Variants of a minibinder against carbon monoxide dehydrogenase

The starting design is a helical minibinder of 66 residues that lays its first helix across a methionine-rich surface of carbon monoxide dehydrogenase from Thermoleophilia. Every structure and outcome described here is computed, and none has been measured in the laboratory.

Target sequence, possibly a single domain of the enzyme: MATELDHSFSTEKSVDDNFEAITDLERVIPAVEGGSVTETTGPDSVKAQIIMKMGAMSMKMQGTVEVVEKDADANRAVLRVKAREAGGQGHANADVTFQLNDGGGTIHTHAQITGKAASMGEGAVAGFLDGMITDFATKLGQI

Starting design: SPFSPANKKINAYVSRKLLFLIAMWIFAPGISKKFLRKEVEKLKKLYKGPNPKIDAYFDKLDKVLN

Predicted starting complex, target first:
Amino acid sequence: MATELDHSFSTEKSVDDNFEAITDLERVIPAVEGGSVTETTGPDSVKAQIIMKMGAMSMKMQGTVEVVEKDADANRAVLRVKAREAGGQGHANADVTFQLNDGGGTIHTHAQITGKAASMGEGAVAGFLDGMITDFATKLGQI
Amino acid sequence: SPFSPANKKINAYVSRKLLFLIAMWIFAPGISKKFLRKEVEKLKKLYKGPNPKIDAYFDKLDKVLN
Repeated sequence: MATELDHSFSTEKSVDDNFEAITDLERVIPAVEGGSVTETTGPDSVKAQIIMKMGAMSMKMQGTVEVVEKDADANRAVLRVKAREAGGQGHANADVTFQLNDGGGTIHTHAQITGKAASMGEGAVAGFLDGMITDFATKLGQI
Repeated sequence: SPFSPANKKINAYVSRKLLFLIAMWIFAPGISKKFLRKEVEKLKKLYKGPNPKIDAYFDKLDKVLN
């Protein structure tokens, strides 16, 4: 199942500072609620996790994040995410494209989700991702 | 009215929790349908409808859980 979403975010930083922040995975990943880097595997690649909690319920996604494009002249970067639920069969893969400017930027997310996603339909999957990315975009203004 | 400030806060919580339950259904293998049905019923009791987006989330979960 494929989903495409668009978001924007605002900062008090220059375009160059936004570009530096977005391509620094140690800074970007904690902006995802419950997100953390678990291992640095290269200058542009990490292992990461997201622990999602709602009351007594929790779920853990694990995977890799890699900066696969870094174009300082165009102020654009692409992060590739590959994640799965710990112990599960479900997978989420995404290419996240940032286009940066002074005071913020835009986020284009192309996600592919496997497993039981088909039983939920497109609207529910998109709603879940939209909520998560909206929160992330708000927090990007703070890194 | 579902749009009063108090009802908007309740419905925002209901919406966020429904989306979390949807994610558990998608990704968490071995999650109990009975457990998820129980959580959905708790949210139906809190919910201050109608709200088309939230109604659609309930419908999606009801379809897979029943």

On that first helix, Phe20 and Met24 face a target strand region around Met57, while Leu19 and Ala23 meet target Phe128, and Ile22, Trp25 and Ile26 gather around target Met120. The binder's second helix also reaches Met57, and its third reaches Met120. Each mutant is compared with the incumbent, the best design up to that point.

The first mutant has lysine in place of Phe20 and leucine in place of Phe27. It is a better predicted binder and becomes the incumbent. Lys20 keeps contact with target Met52 and Met54, reaches Phe128 and hydrogen bonds to the backbone of target Lys53. Leu27 covers less of the target than phenylalanine did, but retains Met59 and Met61 and forms a backbone hydrogen bond with Gly90. This comparison alone cannot divide the credit.

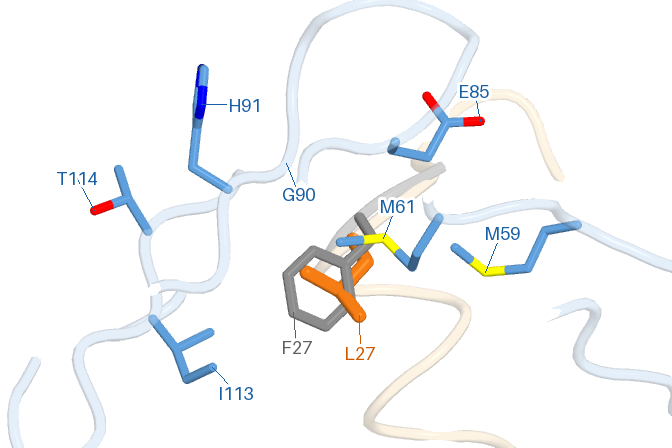
Leucine (new, orange) in place of Phe27 (old, gray), with target residues including Met59, Met61 and Gly90 in blue. The close-ups each come from a single predicted structure, whose polar contacts are dashed; the text counts only contacts that most of the models share.

With lysine in place of Arg16 and leucine in place of Lys17, predicted binding is about the same, and the incumbent stays. Lys16 preserves the salt bridge to target Asp135 but loses arginine's hydrogen bond to the Gly131 backbone. Leu17 touches target Met54 as lysine did, so both replacements appear to do much the same job as before.

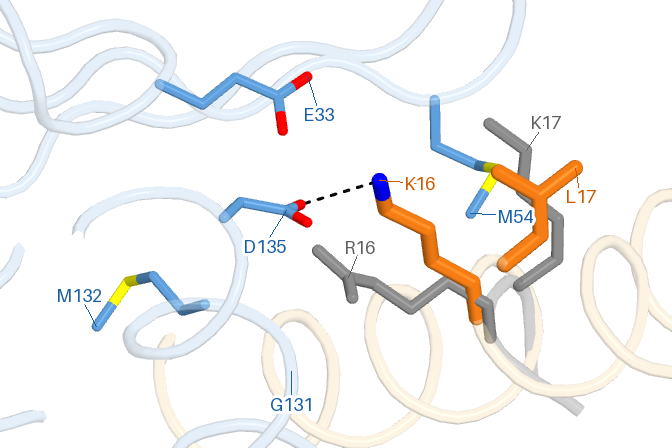
Lysine in place of Arg16 and leucine in place of Lys17, with target Met54, Gly131 and Asp135.

Leucine in place of Met24, together with histidine in place of Ala28, gives a poorer predicted binder. Leu24 keeps methionine's partners and adds target Met57, while His28, in the loop after the first helix, keeps target Met59 but loses Glu85. The branched leucine or the bulkier histidine may fit less well, though the contacts do not say which.

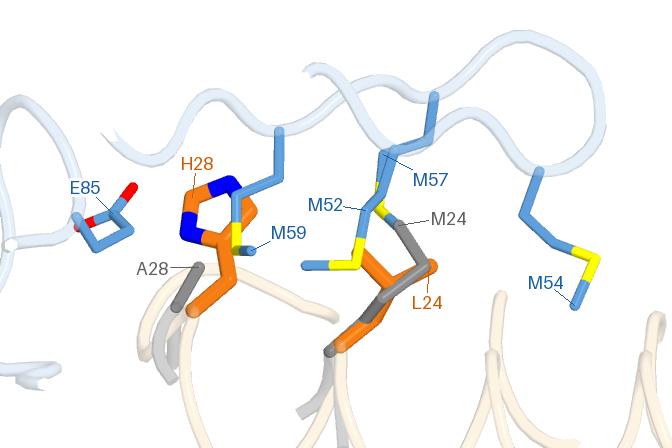
Leucine in place of Met24 and histidine in place of Ala28, with target Met57, Met59 and Glu85.

A mutant with phenylalanine in place of Leu27 is a poorer predicted binder. The restored ring reaches further, to target Glu85, Ala92, Ile113 and Phe128, but the backbone hydrogen bond to Gly90 disappears, as does the salt bridge from binder Arg16. This isolates a preference for leucine, perhaps because a smaller side chain lets the end of the helix settle against the target strand.

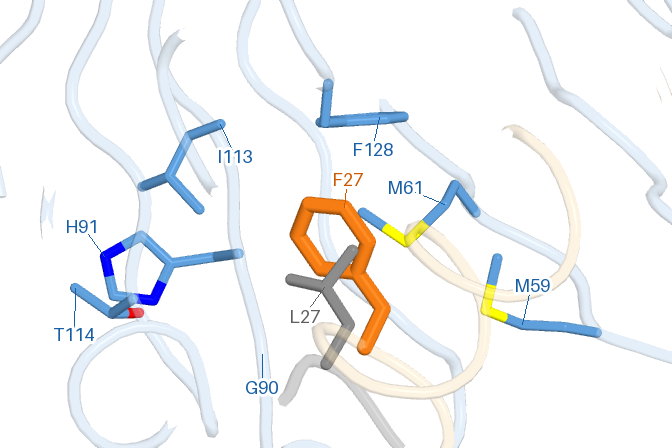
Phenylalanine in place of Leu27, with target Met59, Met61, Gly90 and Phe128.

Pairing histidine in place of Arg16 with threonine in place of Met24 yields a poorer predicted binder. His16 gives up the bonds to target Gly131 and Asp135 and only grazes Glu33. Thr24 retains target Met54 but loses Met52 and Met59. A short polar side chain is probably ill suited to that nonpolar patch, although either edit could be responsible.

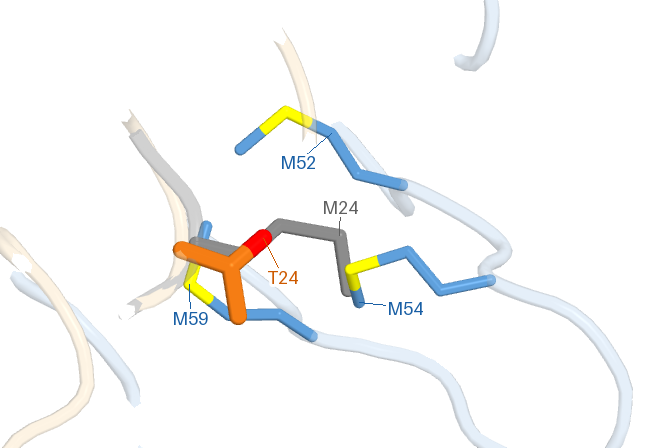
Threonine in place of Met24, with target Met52, Met54 and Met59.

The mutant carrying leucine in place of Ala23 and arginine in place of Leu27 is a far poorer predicted binder. It cannot be placed reliably on the target, so its contacts are unknown. In the incumbent, Ala23 lies against target Phe128 and Leu27 against Met59 and Met61, which suggests crowding at the first position, a buried charge at the second, or both.

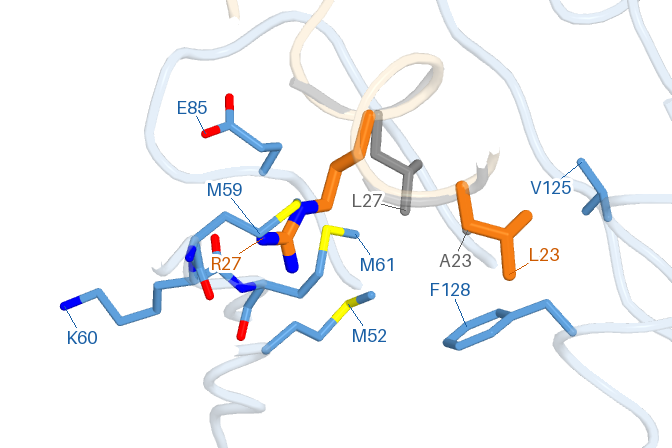
Leucine in place of Ala23 and arginine in place of Leu27, laid onto the incumbent's pose, with target Met59, Met61 and Phe128.

Isoleucine in place of Lys20 makes a better predicted binder, and the edit is carried forward. Ile20 still lies against target Met52 and Met54, though it loses Phe128 and the hydrogen bond to target Lys53. Elsewhere, binder Trp25 regains a hydrogen bond to target Ser119. A plausible reading is that a nonpolar side chain avoids the cost of stripping water from a charge among methionines.

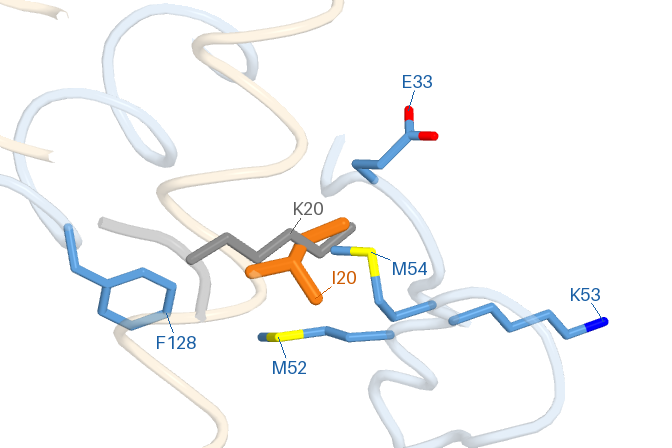
Isoleucine in place of Lys20, with target Met52, Lys53, Met54 and Phe128.

With phenylalanine in place of Lys60 on the binder's third helix, the mutant is a far poorer predicted binder. The ring still touches target Ala124 but cannot reproduce lysine's hydrogen bond to the Glu122 backbone. Binder Ile22 and Leu61 also lose target Met120, so the penalty may reflect disturbed packing as well as the missing bond.

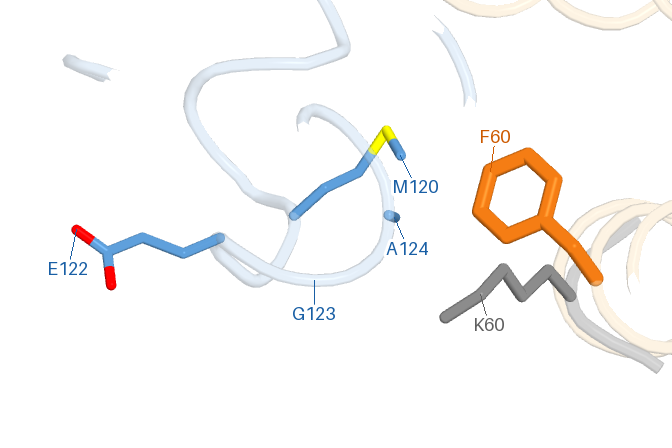
Phenylalanine in place of binder Lys60, with target Met120, Glu122 and Ala124.

Methionine in place of Lys17 produces a poorer predicted binder. Either side chain touches target Met54, and the evident loss is elsewhere, in the hydrogen bond from binder Lys60 to target Glu122. The local contacts do not explain the result.

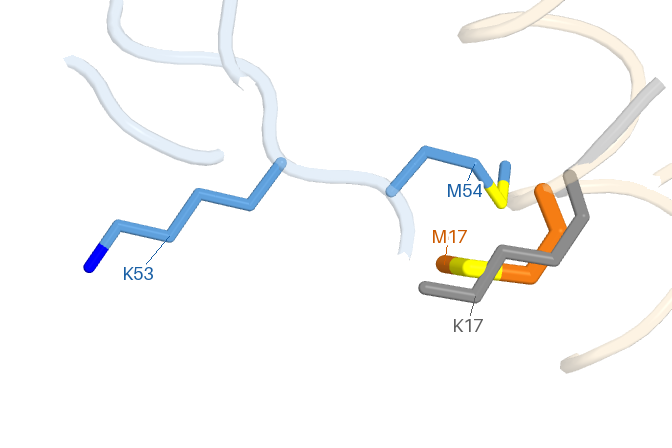
Methionine in place of Lys17, with target Lys53 and Met54.

Near the binder's C terminus, methionine in place of Val64 gives a poorer predicted binder. Valine rested on target Met120, whereas the longer methionine finds no lasting partner. The binder shifts and its Ala23 leaves target Phe128, suggesting that the compact valine helps to seat the main helix.

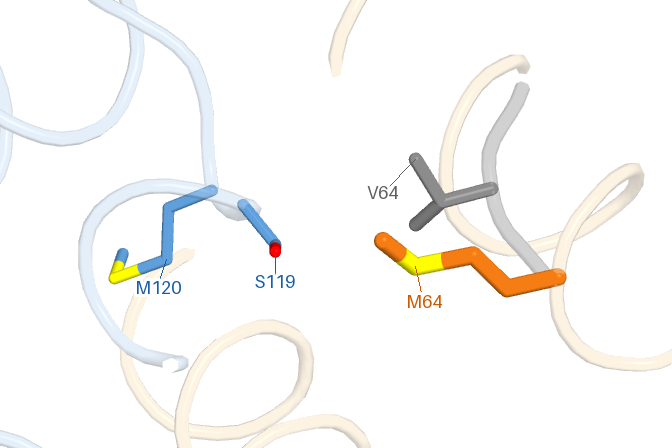
Methionine in place of Val64, with target Ser119 and Met120.

A mutant combining phenylalanine in place of Leu27 with glutamate in place of Val64 is a poorer predicted binder. Phe27 again trades the hydrogen bond with target Gly90 for broader contact. Glu64 keeps target Met120 and bonds to Ser119, but binder Lys60 and Leu61 lose their respective holds on target Glu122 and Met120. The result agrees with the earlier preference for Leu27 and leaves the effect of glutamate unresolved.

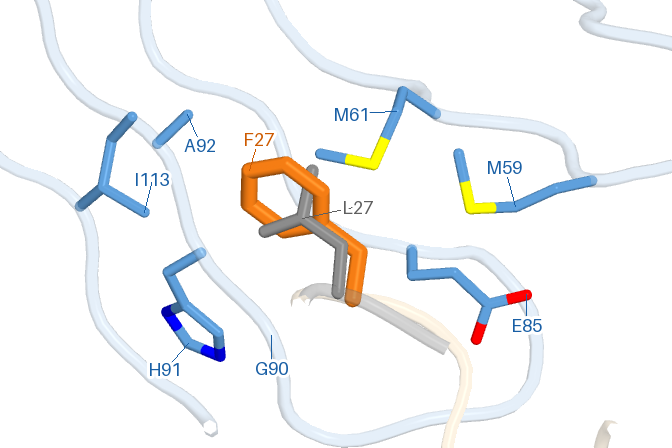
Phenylalanine in place of Leu27, with target Met59, Met61, Glu85 and Gly90.

Glutamine in place of Leu19 and isoleucine in place of Phe35 leave predicted binding essentially unchanged, and neither is kept. In a shifted pose, Gln19 retains target Phe128 and exchanges Gly131 for Gly127, while Ile35 retains target Met57 and exchanges Met54 for Ala56. These positions may be tolerant, or the effects may cancel.

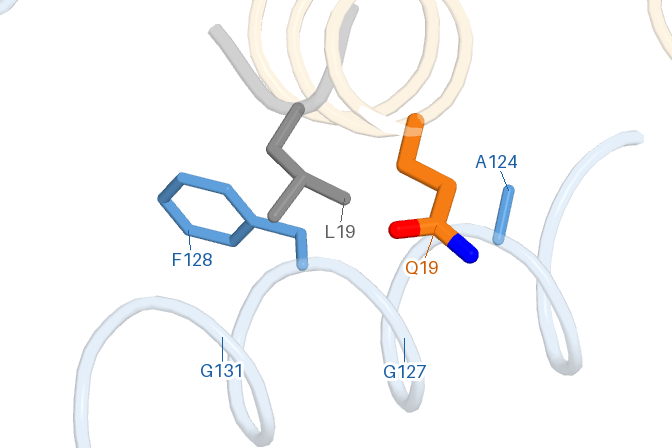
Glutamine in place of Leu19, with target Gly127, Phe128 and Gly131.

Methionine in place of Ile22, alongside valine in place of Ala23, makes a far poorer predicted binder. Met22 keeps target Met120 and adds Ala124, and Val23 still meets target Phe128, but binder Trp25 loses its bond to target Ser119. Valine is bulkier than alanine and less favorable in a helix, which could matter here, although its effect is not isolated.

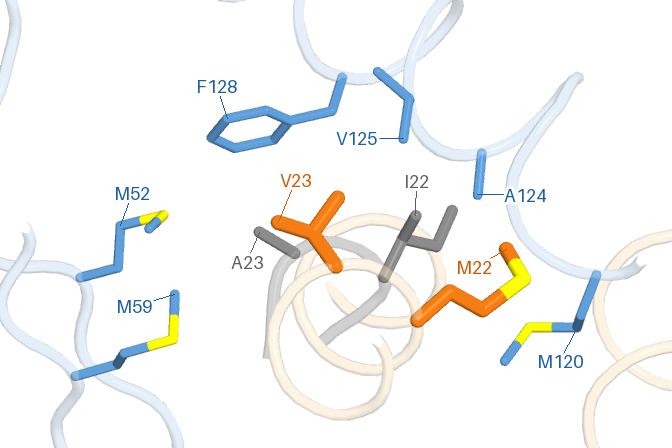
Methionine in place of Ile22 and valine in place of Ala23, with target Met120, Ala124 and Phe128.

In the loop after the binder's first helix, leucine in place of Ile31 results in a poorer predicted binder. Both isomers touch target Met57, while nearby binder Ala28 loses target Glu85. The loop may be sensitive to side-chain shape, but the contacts offer no clear cause.

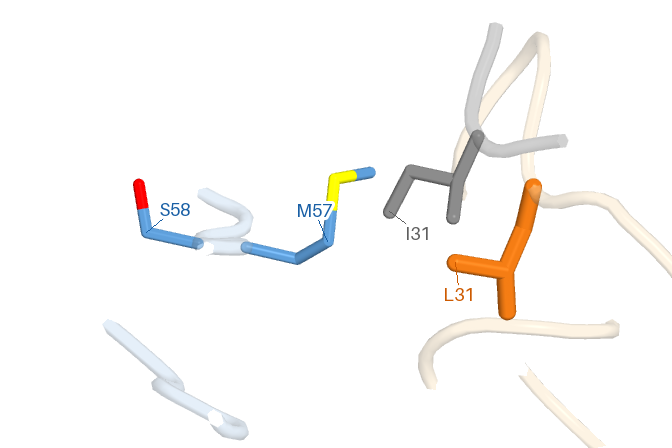
Leucine in place of Ile31, with target Met57 and Ser58.

With valine in place of Ala23 and phenylalanine in place of Leu61, the mutant is a far poorer predicted binder. Val23 touches target Met52 as well as Phe128, and Phe61 stays on target Met120, while a salt bridge between binder Lys53 and target Asp130 is lost. Every mutant that enlarges Ala23 fares far worse, which points to a tight space, though each carries a second edit.

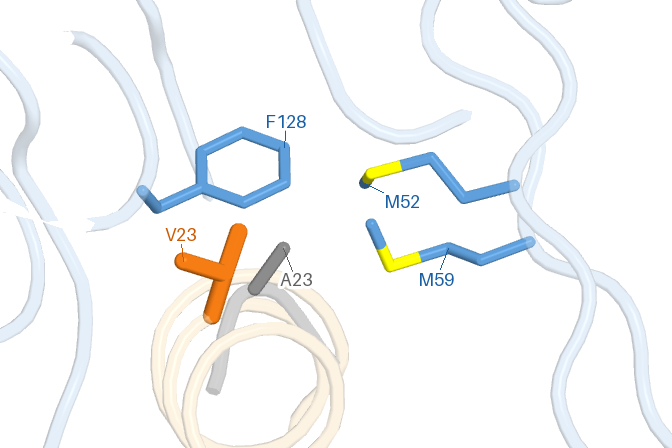
Valine in place of Ala23, with target Met52, Met59 and Phe128.

Histidine in place of Val64 yields a far poorer predicted binder. It keeps contact with target Met120 and adds hydrogen bonds to the backbone there and at Ser119. However, binder Trp25 and Lys60 lose their own hydrogen bonds, and Leu61 comes away from target Met120. The new bonds apparently do not repay the disruption around them.

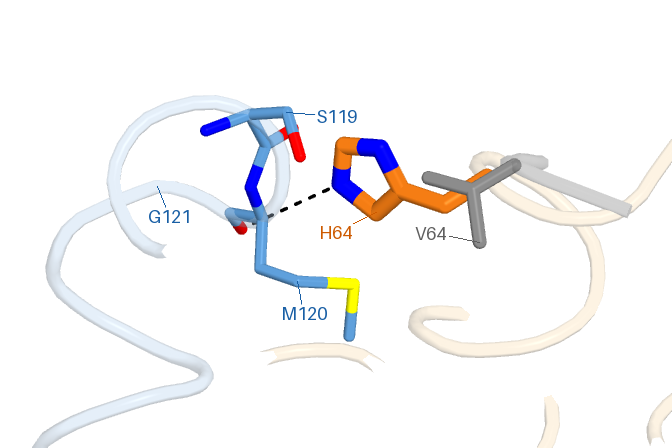
Histidine in place of Val64, with target Ser119, Met120 and Gly121.

The mutant with phenylalanine in place of Met24 and tyrosine in place of Ile26 is a better predicted binder and replaces the incumbent. Phe24 keeps target Met54, Ser58 and Met59 and extends to Met52, Lys53 and Met57, plausibly because aromatic rings pack well against flexible, sulfur-containing side chains. Tyr26 lies on target Ser119 and Met120, giving up Ala117 and a backbone hydrogen bond with Lys116. The whole binder shifts, and neither edit can be credited alone.

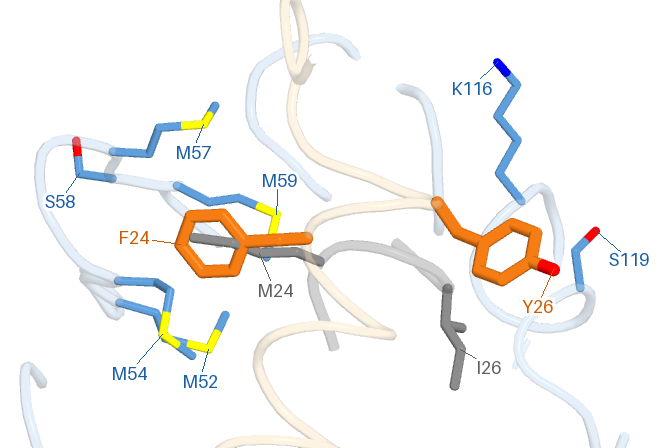
Phenylalanine in place of Met24 and tyrosine in place of Ile26, with target Met52, Met54, Met57, Met59 and Ser119.

Phenylalanine in place of Tyr57, on the binder's third helix, gives a far poorer predicted binder. Tyrosine only brushes target Gly123, Ala124 and Gly127, whereas phenylalanine settles on Ala124, and binder Ile20 loses target Phe128. These modest changes do not explain why removing a hydroxyl group costs so much.

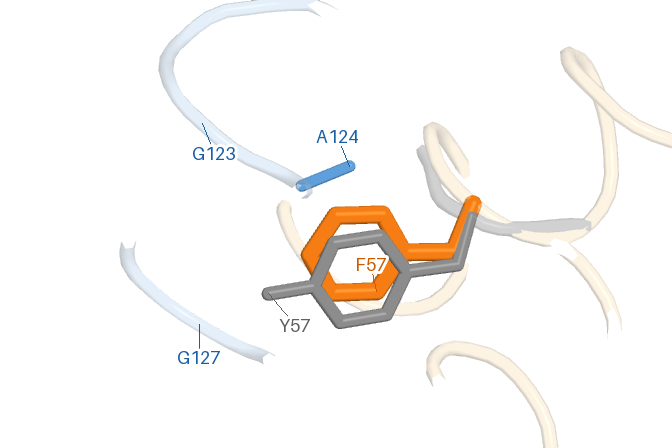
Phenylalanine in place of Tyr57, with target Gly123, Ala124 and Gly127.

The best design overall has isoleucine in place of Phe20, phenylalanine in place of Met24, tyrosine in place of Ile26 and leucine in place of Phe27. It is a far better predicted binder than the starting design, and its interface is modelled with confidence.

Final design: SPFSPANKKINAYVSRKLLILIAFWYLAPGISKKFLRKEVEKLKKLYKGPNPKIDAYFDKLDKVLN

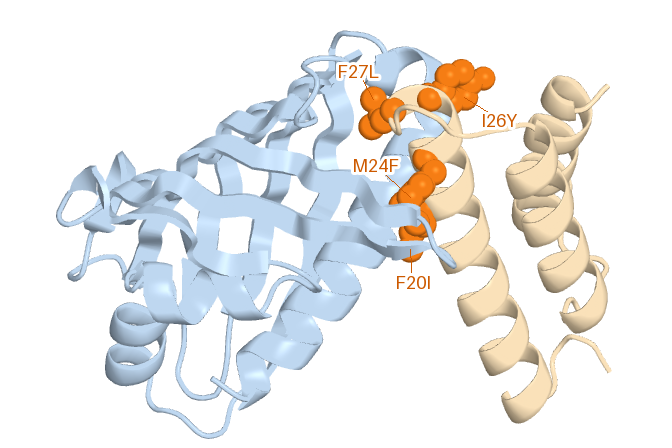
The whole final complex, with the target pale blue, the binder pale orange and the side chains that differ from the start as orange spheres.

The predictions favor a largely nonpolar first helix, with side chains sized to each part of the target. Binder Ile20 and Phe24 cover the methionine-rich strands, supported by Ile31 and Phe35. Binder Leu19, Ile22, Ala23 and Tyr26 face the target's helical side around Met120 and Phe128. Single edits favor isoleucine over lysine at position 20 and leucine over phenylalanine at 27, while the aromatic residues at 24 and 26 are supported only as a pair. Position 23 appears to need a small side chain.

Beyond that core, the predictions favor keeping binder Ile31 in the loop and Tyr57, Lys60 and a compact Val64 on the third helix. They argue against added bulk at 23 or 64 and, more tentatively, against charge among the target's methionines. Extra contacts or hydrogen bonds at one position are a poor guide to predicted binding when they displace those made by its neighbors.